The target is a pyridoxamine 5'-phosphate oxidase N-terminal domain-containing protein from Actinomycetes.

Target sequence: MKTFDEGAARAFLAEPHVGVLAVAADGGPPAATPLWYVAEDDGTVWLVTSPTTRKARLLPGSGAATLVVHTVSPRTRFVSVDLELTDRSPATAQESRAIASRYLSGDALEGYLQFAQDHLGEEERFTFTPTRYRFADLTM

Starting minibinder: DLDEYIESLVSIMRLVSPEMADRLEEFFREFVRRNEDSGESDPDEKEYMGDVFQWVMGEAASR

Every structure here is predicted, and every binding outcome is computed from those models rather than measured.

## Round 1: Positions 4, 15 and 59

What happens when the binder takes E to Q at position 4 and L to Q at position 15 in helix 1, plus E to D at position 59 in helix 3?

Result: Predicted binding is about the same, so the starting sequence remains the working design. Q15 lies against target D107 and A108 as leucine does, adding a hydrogen bond to the A108 backbone. Positions 4 and 59 still only graze the target.

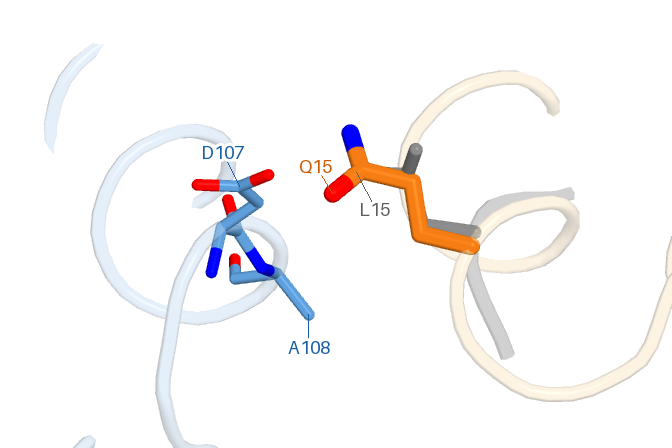
L to Q at position 15 beside target D107 and A108, with the old side chain gray, the new one orange and target residues blue. In every panel, a dashed line is a polar contact in that particular model; the discussion ignores those that don't recur across predictions.

## Round 2: Positions 12 and 47

How does the binder respond to I to L at position 12 in helix 1 and E to Y at position 47 in helix 3?

Result: The pair is predicted to weaken binding and is dropped. L12 keeps target G111, Y112 and F115 but loses A108. Binder E47 rests on target T53, hydrogen-bonds to the R54 backbone and forms a salt bridge with K55. Uncharged tyrosine gives all this up, and new contacts from neighboring Y48 apparently cannot compensate.

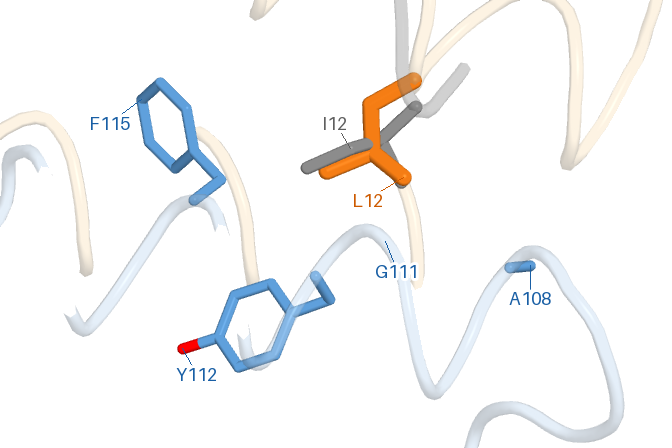
I to L at position 12, with target A108, G111, Y112 and F115.

## Round 3: Positions 23 and 43

What about R to L at position 23 in helix 2 and P to A at position 43 in helix 3?

Result: These mutations are predicted to strengthen binding and enter the working design. Neither position holds a target contact before or after, so contacts do not explain the gain.

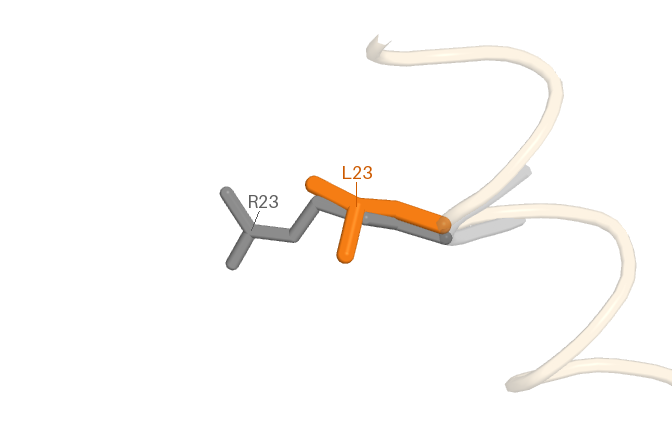
R to L at position 23, with no target residue near enough to draw.

## Round 4: Positions 12 and 51

What follows from I to Y at position 12 and, in helix 3, D to W at position 51?

Result: Binding is predicted to weaken greatly, and both are discarded. In the working design, I12 nestles among target A108, G111, Y112 and F115, while D51 meets target T33 and pairs with K55. The variant cannot be placed reliably, so crowding by the rings and loss of the charge pair are only plausible causes.

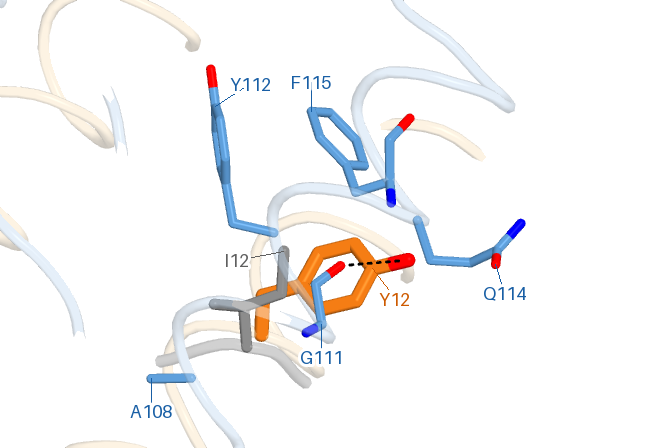
I to Y at position 12, with target A108, G111, Y112 and F115.

## Round 5: Positions 54, 59 and 61

How does helix 3 fare with Q to W at position 54, E to L at position 59 and A to L at position 61?

Result: The set is predicted to weaken binding sharply and is left behind. Binder Q54 hydrogen-bonds with target W36 and Y112, whereas tryptophan merely leans on W36. L59 leaves target V18, L61 stays on Y103, and binder D51 loses its salt bridge. The missing polar bonds are a likely cause, though no mutation is tested alone.

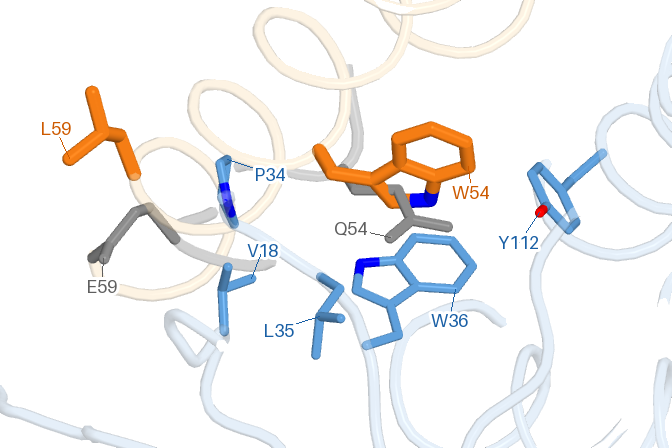
Q to W at position 54 and E to L at position 59, with target V18, P34, W36 and Y112.

## Round 6: Positions 47, 53 and 61

What do E to Q at position 47, F to H at position 53 and A to G at position 61 do in the same helix?

Result: Predicted binding weakens greatly, and none is kept. Q47 retains target T53 but loses the bond to the R54 backbone. Binder F53 sits against target W36 and Y112, while the smaller, more polar histidine only brushes Y112. Glycine, lacking alanine's methyl group, hardly reaches target Y103. Each loss may contribute.

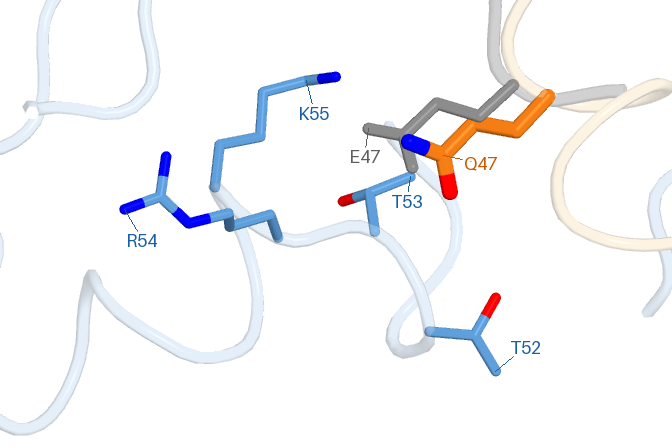
E to Q at position 47, with target T52, T53, R54 and K55.

## Round 7: Positions 40 and 49

What comes of E to I at position 40, in a loop, and M to L at position 49 in helix 3?

Result: Binding is predicted to stay level, and the working design stands. Neither site engages the target steadily with either side chain.

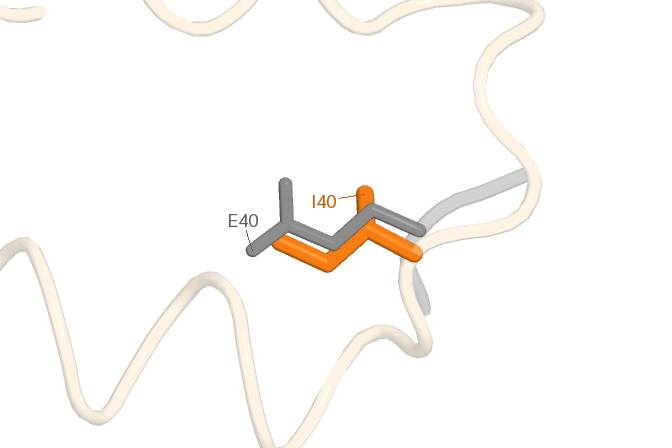
E to I at position 40, with no target residue close enough to show.

## Round 8: Positions 9 and 51

Where do L to I at position 9 in helix 1 and D to E at position 51 lead?

Result: Predicted binding is essentially unchanged, and neither is adopted. I9 still touches target F115, and the longer acid at 51 preserves the contact with target T33 and the salt bridge to K55. Elsewhere, binder S62 gains a hydrogen bond to target H17 as binder Q54 loses one to Y112.

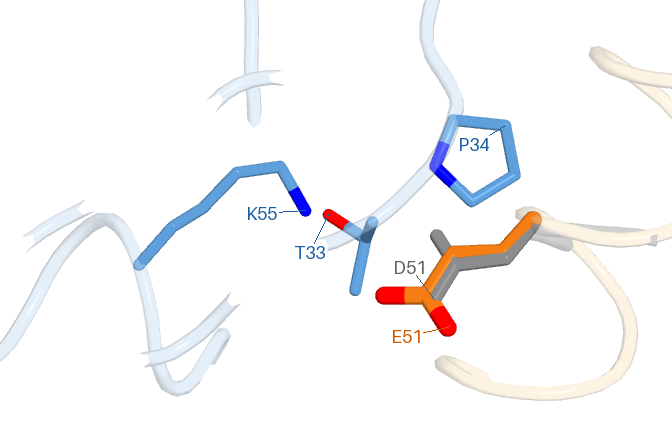
D to E at position 51, with target T33, P34 and K55.

## Round 9: Positions 4 and 5

What is the effect of E to L at position 4 and Y to W at position 5, early in helix 1?

Result: Together they are predicted to weaken binding, so they are set aside. L4 sits more fully on target H119, and W5 adds target L120 to tyrosine's contacts with F115 and H119. However, hydrogen bonds from binder S8 to target H119 and binder Q54 to target Y112 disappear, which may outweigh the added packing.

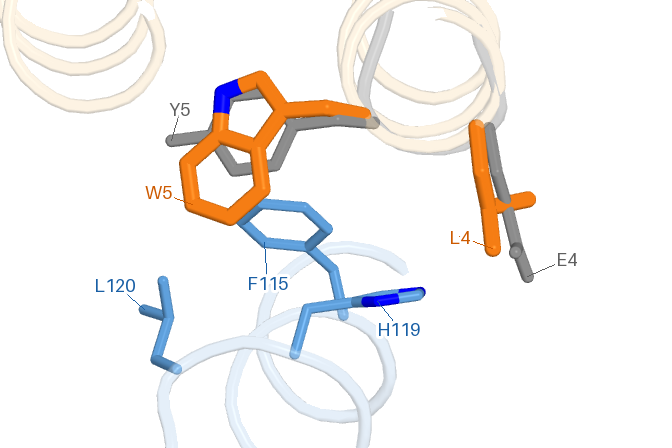
Y to W at position 5 and E to L at position 4, with target F115, H119 and L120.

## Round 10: Positions 47, 59 and 61

How do E to K at position 47, E to L at position 59 and A to T at position 61 play out?

Result: A large weakening of binding is predicted, and the working design stays. K47 hydrogen-bonds to target T52 but brings positive charge near R57, and binder D51 loses its bridge to target K55. L59 still skims target V18, and T61 bonds to the target's Y103 backbone. Repulsion at this basic patch is a reasonable suspect.

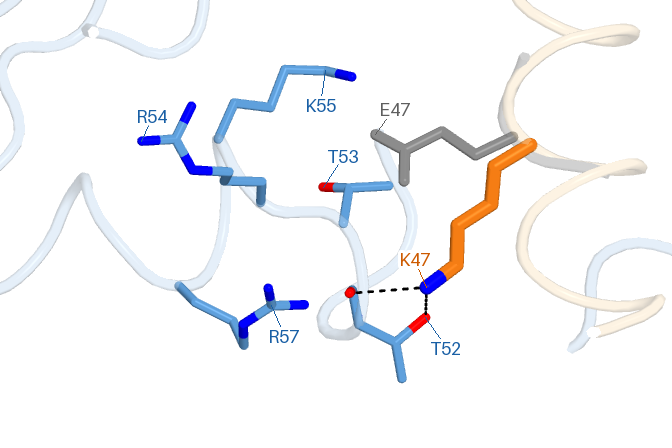
E to K at position 47, with target T52, T53, R54, K55 and R57.

## Round 11: Positions 4, 15 and 47

What should we expect from E to N at position 4, L to F at position 15 and E to Y at position 47?

Result: The trio is predicted to weaken binding severely and is not kept. N4 slips away from target H119, while F15 keeps leucine's contacts with target D107 and A108. As in round 2, Y47 finds no stable partner, which points to the lost glutamate, even though binder D44 now bridges to target R57.

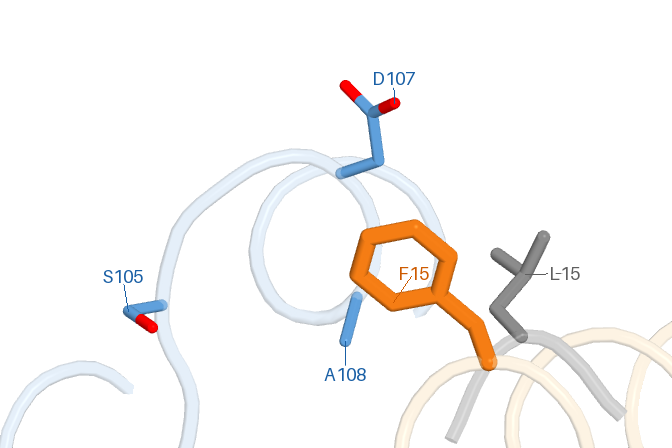
L to F at position 15, with target S105, D107 and A108.

## Round 12: Positions 1, 24 and 50

What happens with D to G at position 1 at the chain's tip, L to M at position 24 in helix 2 and G to L at position 50 in helix 3?

Result: Binding is predicted to strengthen, and all three join the working design. L50 reaches target L120, a hydrophobic contact glycine does not make, while positions 1 and 24 stay off the interface. That contact may explain the gain, though it is not isolated. Binder Q54 and M57 each give up an interaction with target W36.

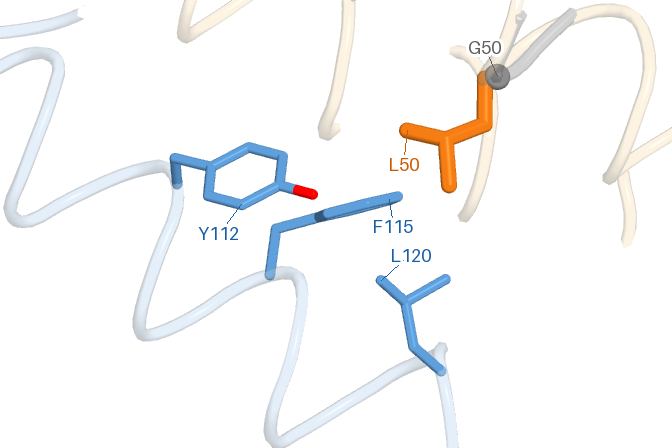
G to L at position 50, with target Y112, F115 and L120.

## Round 13: Positions 16 and 47

How about V to P at position 16 in helix 1 with E to S at position 47?

Result: This pair is predicted to weaken binding greatly and is discarded. Short, neutral serine only grazes target T53 and K55, losing glutamate's salt bridge and backbone bond. Proline may also distort helix 1, since valine's faint contact with target A108 vanishes and binder L15 leaves D107 and A108.

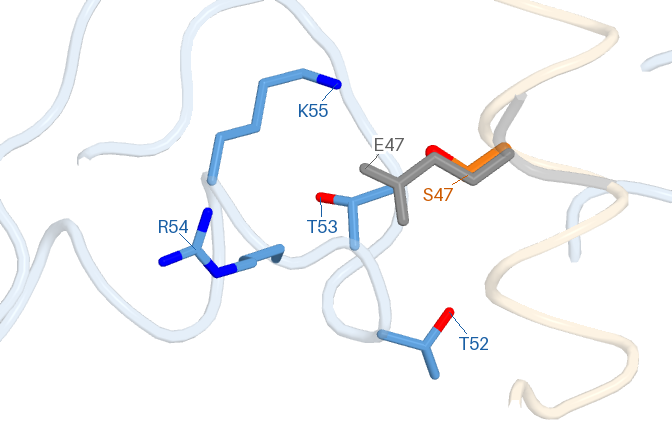
E to S at position 47, with target T52, T53, R54 and K55.

## Round 14: Positions 31 and 44

What do F to Y at position 31 in helix 2 and D to E at position 44 in helix 3 bring?

Result: Predicted binding holds about steady, and neither is carried forward. Position 31 remains off the interface, and E44 gives up only aspartate's marginal contact with target R57.

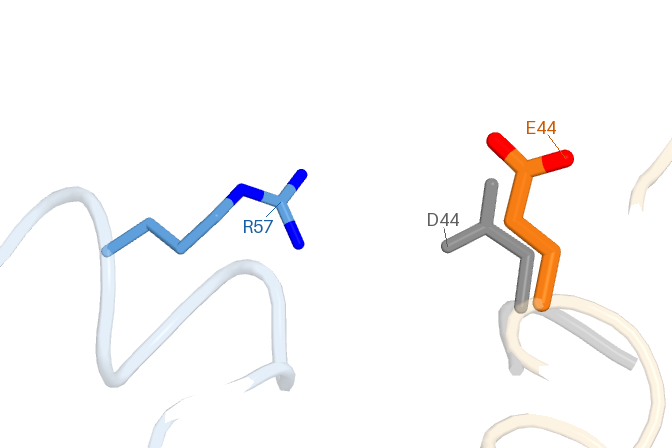
D to E at position 44, with target R57.

## Round 15: Positions 9 and 53

How does the binder take L to K at position 9 and F to R at position 53?

Result: The mutations are predicted to weaken binding drastically, and both are dropped. Binder L9 and F53 normally rest on target F115 and Y112, respectively. The variant has no trustworthy modelled placement, but charged side chains probably suit this aromatic surface poorly.

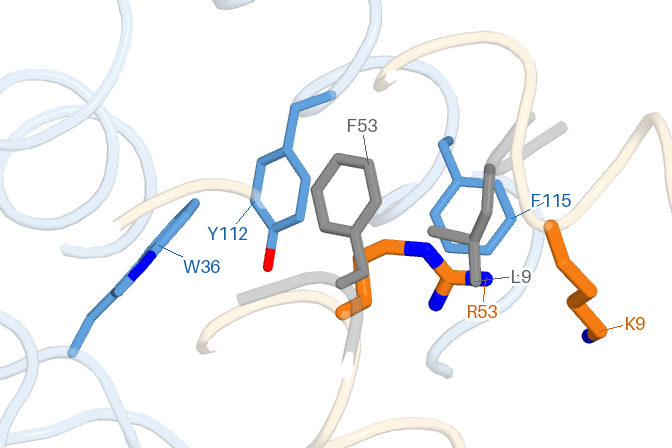
F to R at position 53 and L to K at position 9, with target W36, Y112 and F115.

## Round 16: Positions 29, 40 and 55

What follows from R to Y at position 29 in helix 2, E to I at position 40 and W to F at position 55 in helix 3?

Result: No clear change in binding is predicted, and the working design stands. The smaller ring of F55 still covers target P34, and binder S62 gains a hydrogen bond to target H17. Positions 29 and 40 make no lasting target contact.

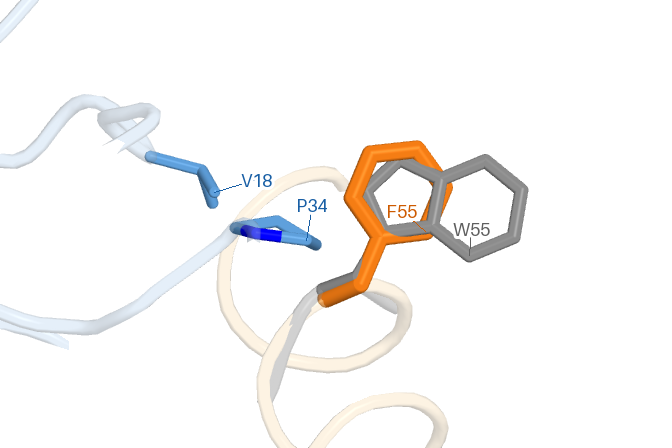
W to F at position 55, with target V18 and P34.

## What the target wants

The best design combines the mutations of rounds 3 and 12 and is predicted to bind far more strongly than the start.

Final sequence: GLDEYIESLVSIMRLVSPEMADLMEEFFREFVRRNEDSGESDADEKEYMLDVFQWVMGEAASR

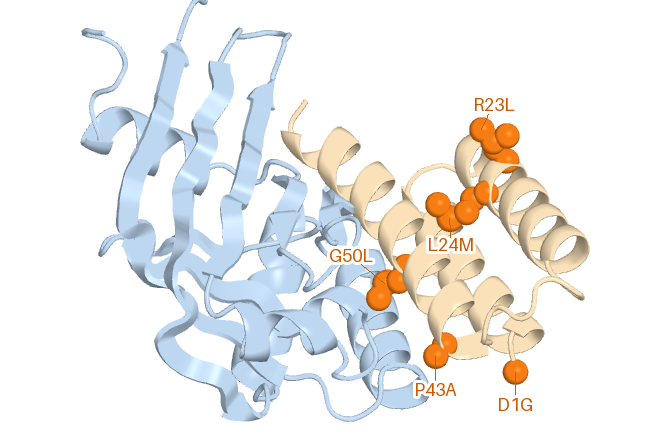
The final complex, with the target pale blue, the binder pale orange and side chains that differ from the start as orange spheres.

The predictions favor an interface carried by helices 1 and 3. Binder Y5, L9 and I12 gather around target F115, F53 rests on target Y112, and L50 extends this hydrophobic surface to target L120. They also favor glutamate at 47 facing the target's basic patch, either acid at 51, and glutamine at 54 bonding with target W36 and Y112. Every variant that replaces E47 is predicted to weaken binding, although each carries other mutations too.

The models tolerate isoleucine at 9, glutamine at 15 and phenylalanine at 55. With the same caution about combined mutations, they argue against positive charge at 9, 47 or 53, bulky rings at 12, 51 or 54, and proline at 16.